# Designing a minibinder against Rpo11

The target was DNA-directed RNA polymerase subunit Rpo11 from *Caldiarchaeum subterraneum*.

Target sequence: MKMKILEETGDFLAISVYDVDQSILNLFTETLNSIEGVSYAGYRVEHPLTGEITVSIKVESTKITPRKAVQKALERLQETFKILDKELEVLR

Starting binder sequence: MSREERLKEIGEKALIEAIEELAEEDIPFNSPKARQARYKFLALFFIMAGIPNAVEAEVDLDEENNELVFRIVVEDEETGEEREFTFRLKLN

Predicted complex (target, then binder):
């Protein structure tokens, strides 16, 4: 699993990712869109043969930076994954 | 309803949506591979967000030693020189 920063400004972040499941990226971008100051977050499959996916994040720079928005989204995702692991373990 | 309670409610909604998606797919959501992919994603992106000037990161599992192996590339702000370092995190 690999990531690389393609572009980073005060209000925009683009990240290429490899070997990341689209279901994880769906959750990540949905979480990003729920954070105050995030204008949009989404992903695009760039080339099917390489498996490259680009994640793009636009923020209101007066409210939040792209990296801070990512950090907040990851904290919420970590909590979501803890809840999922707990509920699925009960089903065992 | 407090902010913490709202966050828990959002997490429960995400759980329900994830279970519904699993019911439509053949891949077990709570399989060892699926959980490993989620933790790799979190670890990789937390490191990227927390390390100043990180521009590239990769994570792999060393199954023999039960360790996550990280490769991180950092860019010097003044020179643009890239430096690479690796470290290992033992899983319990």
């Amino acid at each position: 699993m690999k990531m690389k920063i393609l572009e980073e400004t005060g209000d925009f972040l683009a990240i290429s990712v490899y070997d990341v499941d689209q279901s994880i990226l769906n959750l990540f971008t949905e979480t990003l869109n729920s954070i105050e100051g995030v204008s949009y977050a989404g992903y695009r499959v760039e080339h099917p043969l390489t498996g490259e996916i680009t994640v793009s994040i636009k923020v209101e720079s007066t409210k939040i930076t792209p990296r801070k928005a990512v950090q907040k989204a990851l904290e919420r995702l970590q909590e979501t994954f803890k809840i999922l692991d707990k509920e699925l373990e009960v089903l065992r | 309803m407090s902010r913490e309670e709202r966050l828990k409610e959002i997490g429960e909604k995400a759980l329900i949506e994830a279970i519904e998606e699993l019911a439509e797919e053949d891949i077990p959501f709570n399989s060892p591979k699926a959980r490993q992919a989620r933790y790799k994603f979190l670890a990789l992106f937390f490191i990227m967000a927390g390390i100043p000037n990180a521009v590239e990161a990769e994570v792999d599992l060393d199954e023999e030693n039960n360790e996550l192996v990280f490769r991180i590339v950092v860019e010097d702000e003044e020179t643009g020189e890239e430096r690479e370092f690796t470290f290992r995190l033992k899983l319990n």

All structures and binding effects described here were computed, not measured.

## Variant 1

With R38H and Y39K in the binder's second helix, computed binding went down sharply. In the starting design, Arg38 lay against target Ile24 and Phe81 and formed a salt bridge with target Asp85, to which Tyr39 also hydrogen-bonded. The variant had no reliable placement on the target. Histidine is shorter than arginine and mostly neutral, so it probably could not keep the bridge, although Lys39 may have contributed too. The starting design remained the parent.

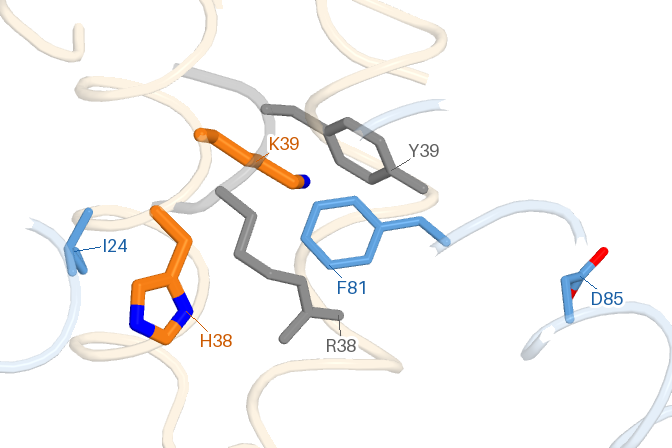
R38H and Y39K near target Ile24, Phe81 and Asp85, with old side chains gray, new ones orange and target residues blue. Dashes in these pictures mark polar contacts in a single prediction; the text counts only contacts that most of the models share.

## Variant 2

L44Q and A57E made the design far less likely to bind, by the model. Binder Leu44 had rested on target Met1, Lys2 and Met3. Ala57, in the binder's first strand, had paired its backbone with that same Met3 and packed against it. No dependable complex emerged, but both substitutions put polar groups beside a methionine, plausibly spoiling a hydrophobic patch shared by helix and strand.

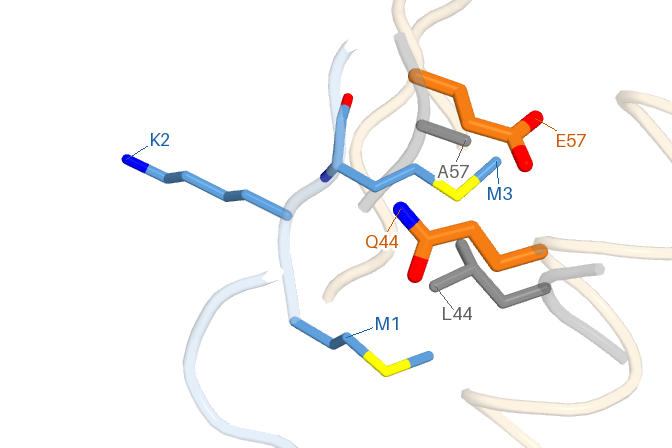
L44Q and A57E beside target Met1, Lys2 and Met3.

## Variant 3

The variant carrying F45Y and E56Q was predicted to bind much more weakly. From the binder's second helix, Phe45 had reached among target Met3, Ile15, Val17, Phe28 and Leu74, while Glu56 on the first strand formed a salt bridge with target Lys2. Burying a hydroxyl among those nonpolar side chains could be costly, as could neutralizing the bridge. The new pose was too uncertain to distinguish these explanations.

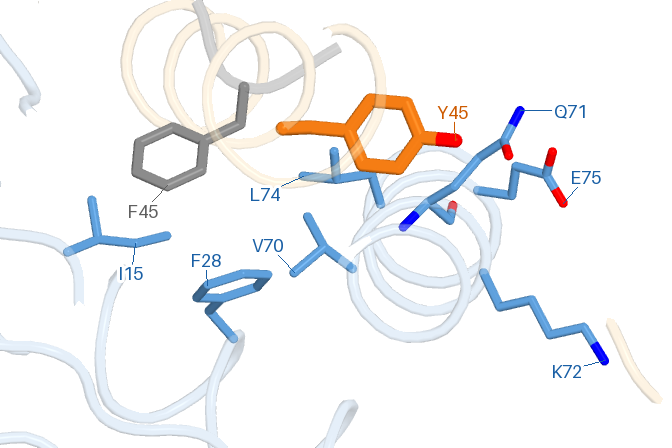
F45Y laid onto the parent's pose, with target residues including Ile15, Phe28 and Leu74.

## Variant 4

A14G and A54G together were far inferior by the score, and gave no trustworthy pose. Binder Ala14, in the first helix, had only grazed target Thr80, and loop residue Ala54 had made a backbone hydrogen bond to target Arg67. Glycine can make that bond too, so the contacts explained little. Added flexibility may have loosened the helix or the loop.

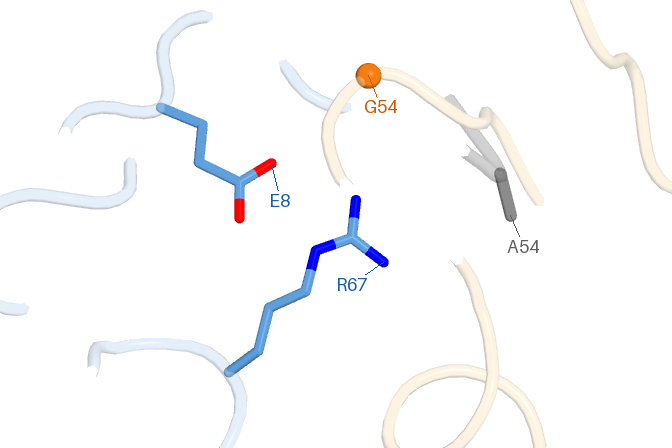
A54G superimposed on the parent's pose, near target Glu8 and Arg67.

## Variant 5

Pairing F45Y with E58N sent computed binding steeply down. Binder Glu58 had leaned on target Lys2 from the first strand, and the variant could not be positioned with confidence. Tyr45 had now fared badly with two different partners, which suggested that its hydroxyl was unwelcome in the pocket around target Ile15 and Phe28, though it was never tested alone.

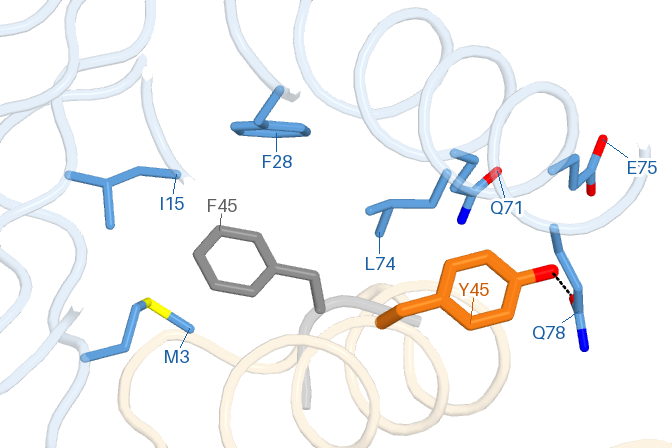
F45Y among target residues including Met3, Ile15, Phe28 and Leu74.

## Variant 6

F41N, F46Y, I51V and E56Q left the design much less likely to bind, by the model. Binder Phe41 had been surrounded by target Met1, Val20, Ile24, Leu25, Phe28, Leu74 and Leu77, a hydrophobic hollow that a small, polar asparagine would fill poorly. That made F41N the leading suspect, but with four substitutions and no credible pose, the cause could not be assigned.

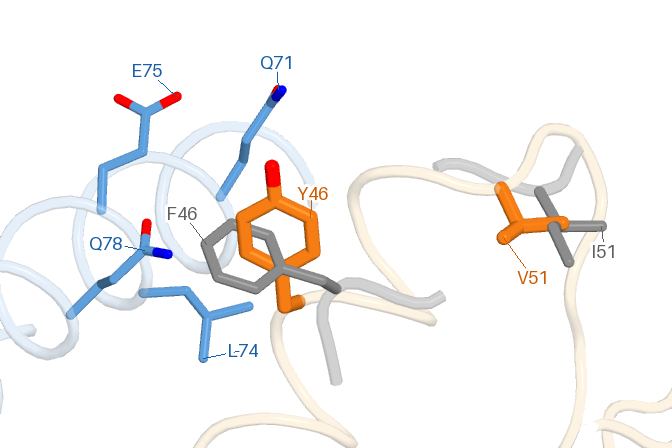
F46Y and I51V laid onto the parent's pose, with target Gln71, Leu74, Glu75 and Gln78.

## Variant 7

With Y39Q and F46Y, computed binding was essentially unchanged, and the parent was kept. Binder Gln39 gave up the tyrosine's hydrogen bond to target Asp85. Tyr46 still lay on target Leu74 and Glu75, and added hydrogen bonds to their backbone and to target Gln78. Gain and loss may have cancelled. Position 46 appeared to accommodate a hydroxyl, probably because polar partners were within reach.

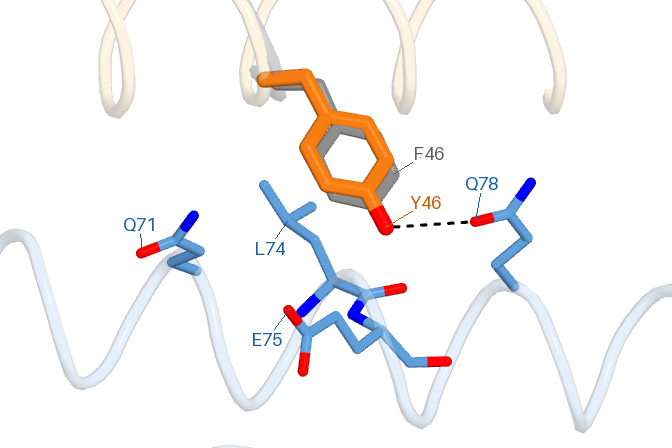
F46Y against target Gln71, Leu74, Glu75 and Gln78.

## Variant 8

L42M, F45L, M48L and A49V, all in the second helix, gave a design predicted to bind more tightly, and it became the parent. Binder Met42 kept its contacts with target Gln78 and Phe81 and extended to Leu74 and Leu77. Binder Leu45 retained target Met3, Phe28 and Leu74 but no longer reached Ile15 or Val17, while binder Leu48 picked up Ile15. Binder Val49 settled onto target Arg67 and Val70, which alanine had only brushed, and made a backbone hydrogen bond to that arginine.

These aliphatic side chains seemed to fit the groove better as a set, despite losses that included the bond from binder Tyr39 to target Asp85. None could be credited individually.

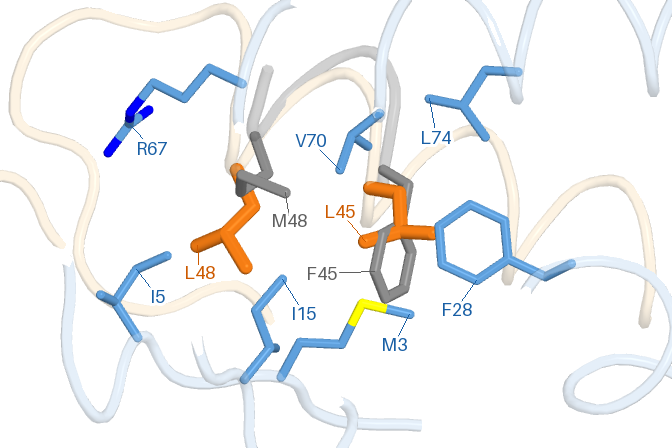
F45L and M48L among target Met3, Ile5, Ile15, Phe28, Arg67, Val70 and Leu74.

## Variant 9

R3H and E17K produced a variant about level with the parent by the score, and were not kept. Both positions were in the binder's first helix, and neither held a persistent target contact before or after. That may be why even a charge reversal made so little difference.

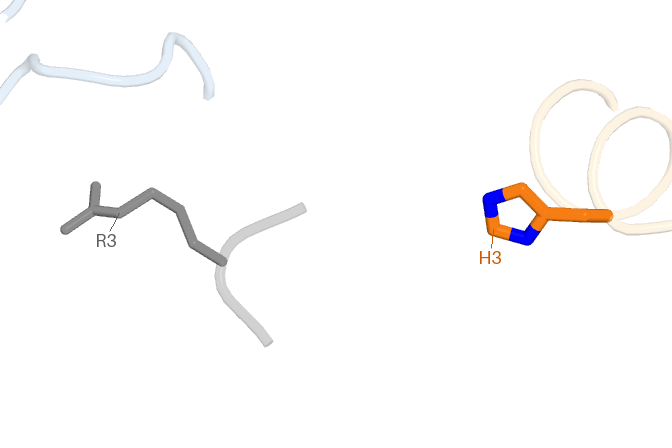
R3H with the parent laid onto the new pose and no target residue near enough to draw.

## Variant 10

Combining A14L, E17G, A37L and R38G lowered computed binding. Binder positions 14 and 17 stayed out of the interface, and Leu37 gained packing on target Met1. Gly38, however, lost the arginine's contact with target Phe81 and its salt bridge with Asp85, and the binder shifted on the target. Together with variant 1, this suggested that Arg38 helped hold the helix in place, though neither variant isolated it.

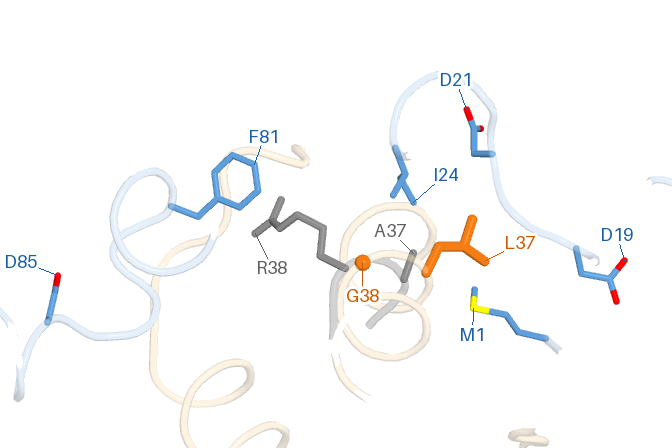
R38G and A37L with target residues including Met1, Ile24, Phe81 and Asp85.

## Variant 11

After E17M and F41L, the design was predicted to bind far more weakly, with no well-defined pose. Binder Glu17 had no lasting contact and had tolerated lysine, which pointed to position 41. There the ring had touched target Met1, Met3, Val20, Ile24, Leu25 and Phe28. Leucine is also hydrophobic, so this hollow probably needed the size and flat shape of phenylalanine as well.

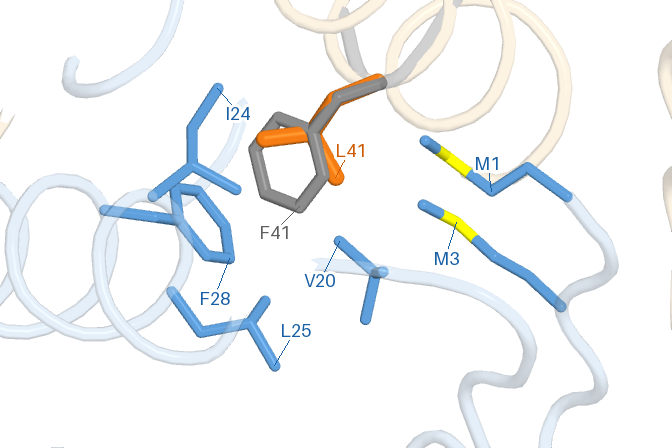
F41L surrounded by target Met1, Met3, Val20, Ile24, Leu25 and Phe28.

## Variant 12

R3V with M42N was about as likely to bind as the parent, by the model, and was not carried forward. Binder position 3 remained uninvolved. Asn42 only skimmed target Leu74, Leu77, Gln78 and Phe81, where methionine had packed, but binder Leu44, Leu45 and Phe46 gained contacts with target Lys2, Val70 and Glu75, respectively. Either these compensated, or position 42 contributed less than its contacts implied.

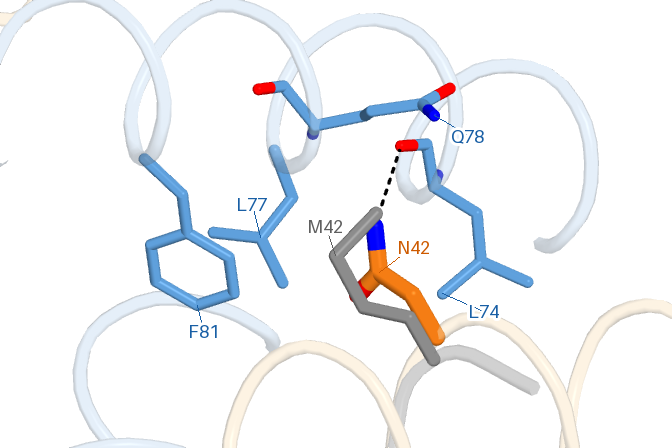
M42N facing target Leu74, Leu77, Gln78 and Phe81.

## Variant 13

I51V and L89V proved superior by the score, and this variant became the parent. Binder loop residue 51 only grazed target Arg67 in either form, and residue 89, in the third strand, had no stable target contact. The one gain was between binder Leu45 and target Val70. A small repacking within the binder was possible, but the contacts did not really explain the result.

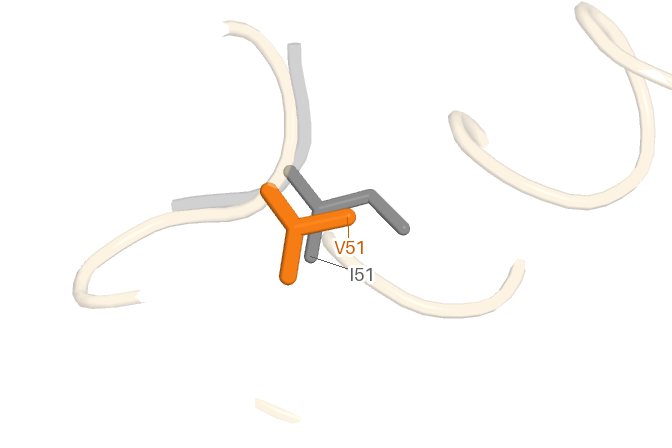
I51V, with no target residue close enough to show.

## Variant 14

With E25Q and S31A, computed binding went up, and both were carried forward. In the binder's first helix, residue 25 exchanged a salt bridge with target Lys82 for a backbone hydrogen bond to target Gln78. Loop residue 31 made no steady contact either way. Nearby, binder Arg35 gained packing on target Asp85, while Tyr39 met target Phe81 and recovered its hydrogen bond to Asp85. The benefit may therefore have come indirectly, from better seating of the second helix.

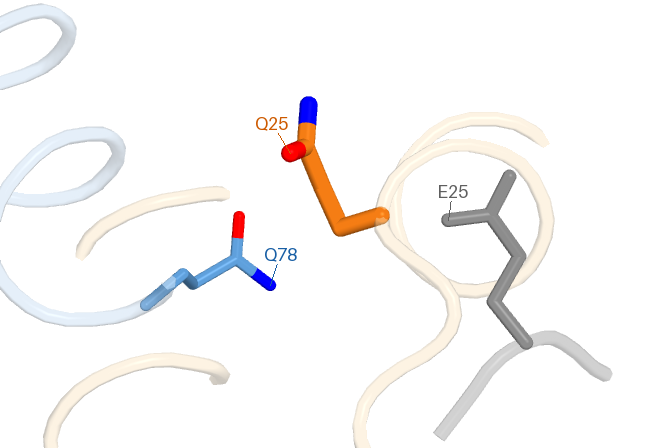
E25Q near target Gln78, with the parent laid onto the new pose.

## Variant 15

D26N and A34E made the design less likely to bind, by the model. Binder Asn26 scarcely reached target Gln78, and Glu34 found no lasting partner. Elsewhere, binder Arg38 gained contact with target Ile24 while Val49 lost target Gln71. This hinted at a small adjustment of the second helix but offered no clear cause.

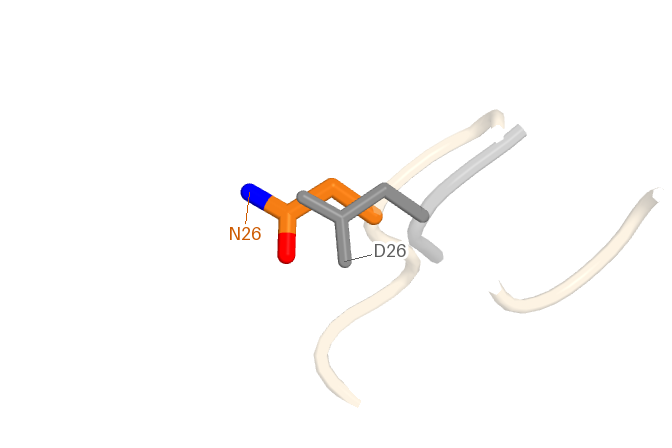
D26N, with no target residue within drawing range.

## Variant 16

The M1N and K40M variant was predicted to bind more weakly. The binder's own first residue stayed clear of the interface, and Met40 lay against target Met1 as the lysine had. Binder Met42 gained contact with target Leu77, but Gln25 lost its hydrogen bond to target Gln78 and Val49 its packing on target Gln71. A more hydrophobic residue at position 40 had gained no new partner.

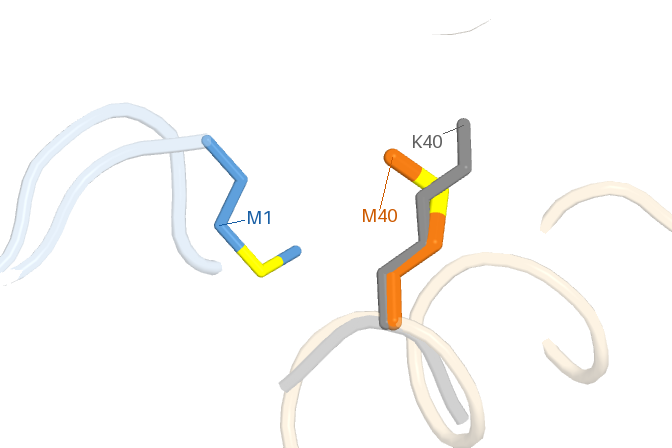
K40M next to target Met1.

## Variant 17

R35Q combined with K40M was inferior by the score. Binder Gln35 replaced the arginine's packing and salt bridge at target Asp85 with a hydrogen bond, probably a poorer match for a carboxylate. Contacts from binder Gln25, Tyr39 and Val49 to target Gln78, Phe81 and Gln71, respectively, also disappeared. Because K40M was shared with the previous variant, the lost charge at position 35 could not take all the blame.

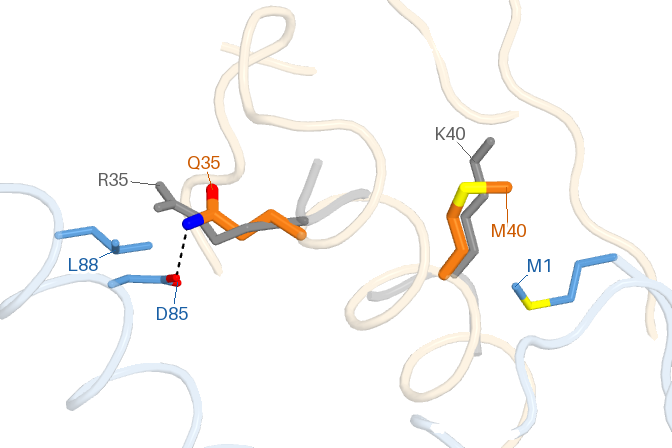
R35Q and K40M with target Met1, Asp85 and Leu88.

## Variant 18

Two loop substitutions, P32S and A54L, brought computed binding down. Binder Leu54 packed against target Ile5, which alanine had only brushed, and position 32 stayed out of contact. Despite other gains, binder Gln25, Tyr39 and Phe41 lost their respective contacts with target Gln78, Phe81 and Met3. Removing the proline may have loosened the approach to the second helix, or the larger leucine may have nudged the binder aside.

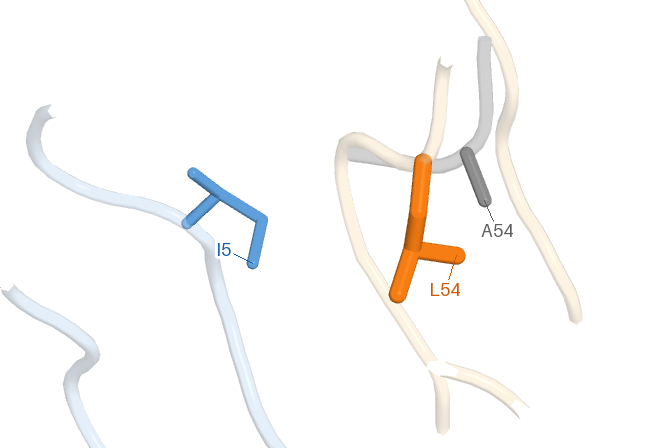
A54L beside target Ile5.

## The final design and what Rpo11 wants

Variant 14 was the best overall and was predicted to bind far more tightly than the start, with a confidently modelled interface. It carried E25Q, S31A, L42M, F45L, M48L, A49V, I51V and L89V.

Final binder sequence: MSREERLKEIGEKALIEAIEELAEQDIPFNAPKARQARYKFMALLFILVGVPNAVEAEVDLDEENNELVFRIVVEDEETGEEREFTFRVKLN

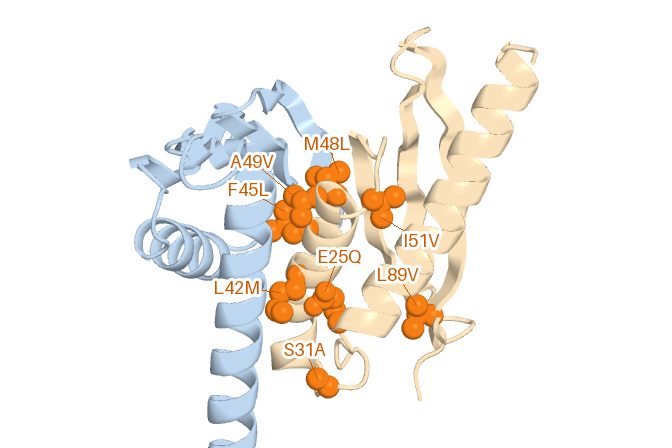
The final complex, with the target pale blue, the binder pale orange and side chains that differ from the start as orange spheres.

The predictions favored a hydrophobic helix laid between the target's first strand and its helices. Its apparent anchor was binder Phe41, a large aromatic side chain against target Val20, Ile24, Leu25 and Phe28. Binder Leu44, Leu45, Leu48 and Val49 continued the nonpolar surface across target Met3, Ile5, Ile15, Val70 and Leu74. Binder positions 42 and 46 seemed more forgiving, accepting asparagine and tyrosine, respectively.

On one flank, the favored design paired the backbone of binder Val55, Ala57 and Val59 with target Ile5, Met3 and Met1. On the other, it offered target Asp85 positive charges from binder Arg35 and Arg38 and a hydrogen bond from Tyr39.

The predictions disfavored variants that shrank binder residue 41, put polar groups at 44, 45 or 57, removed either arginine, placed methionine at 40, or introduced glycines. Since every variant combined substitutions, these preferences for individual positions remained inferences.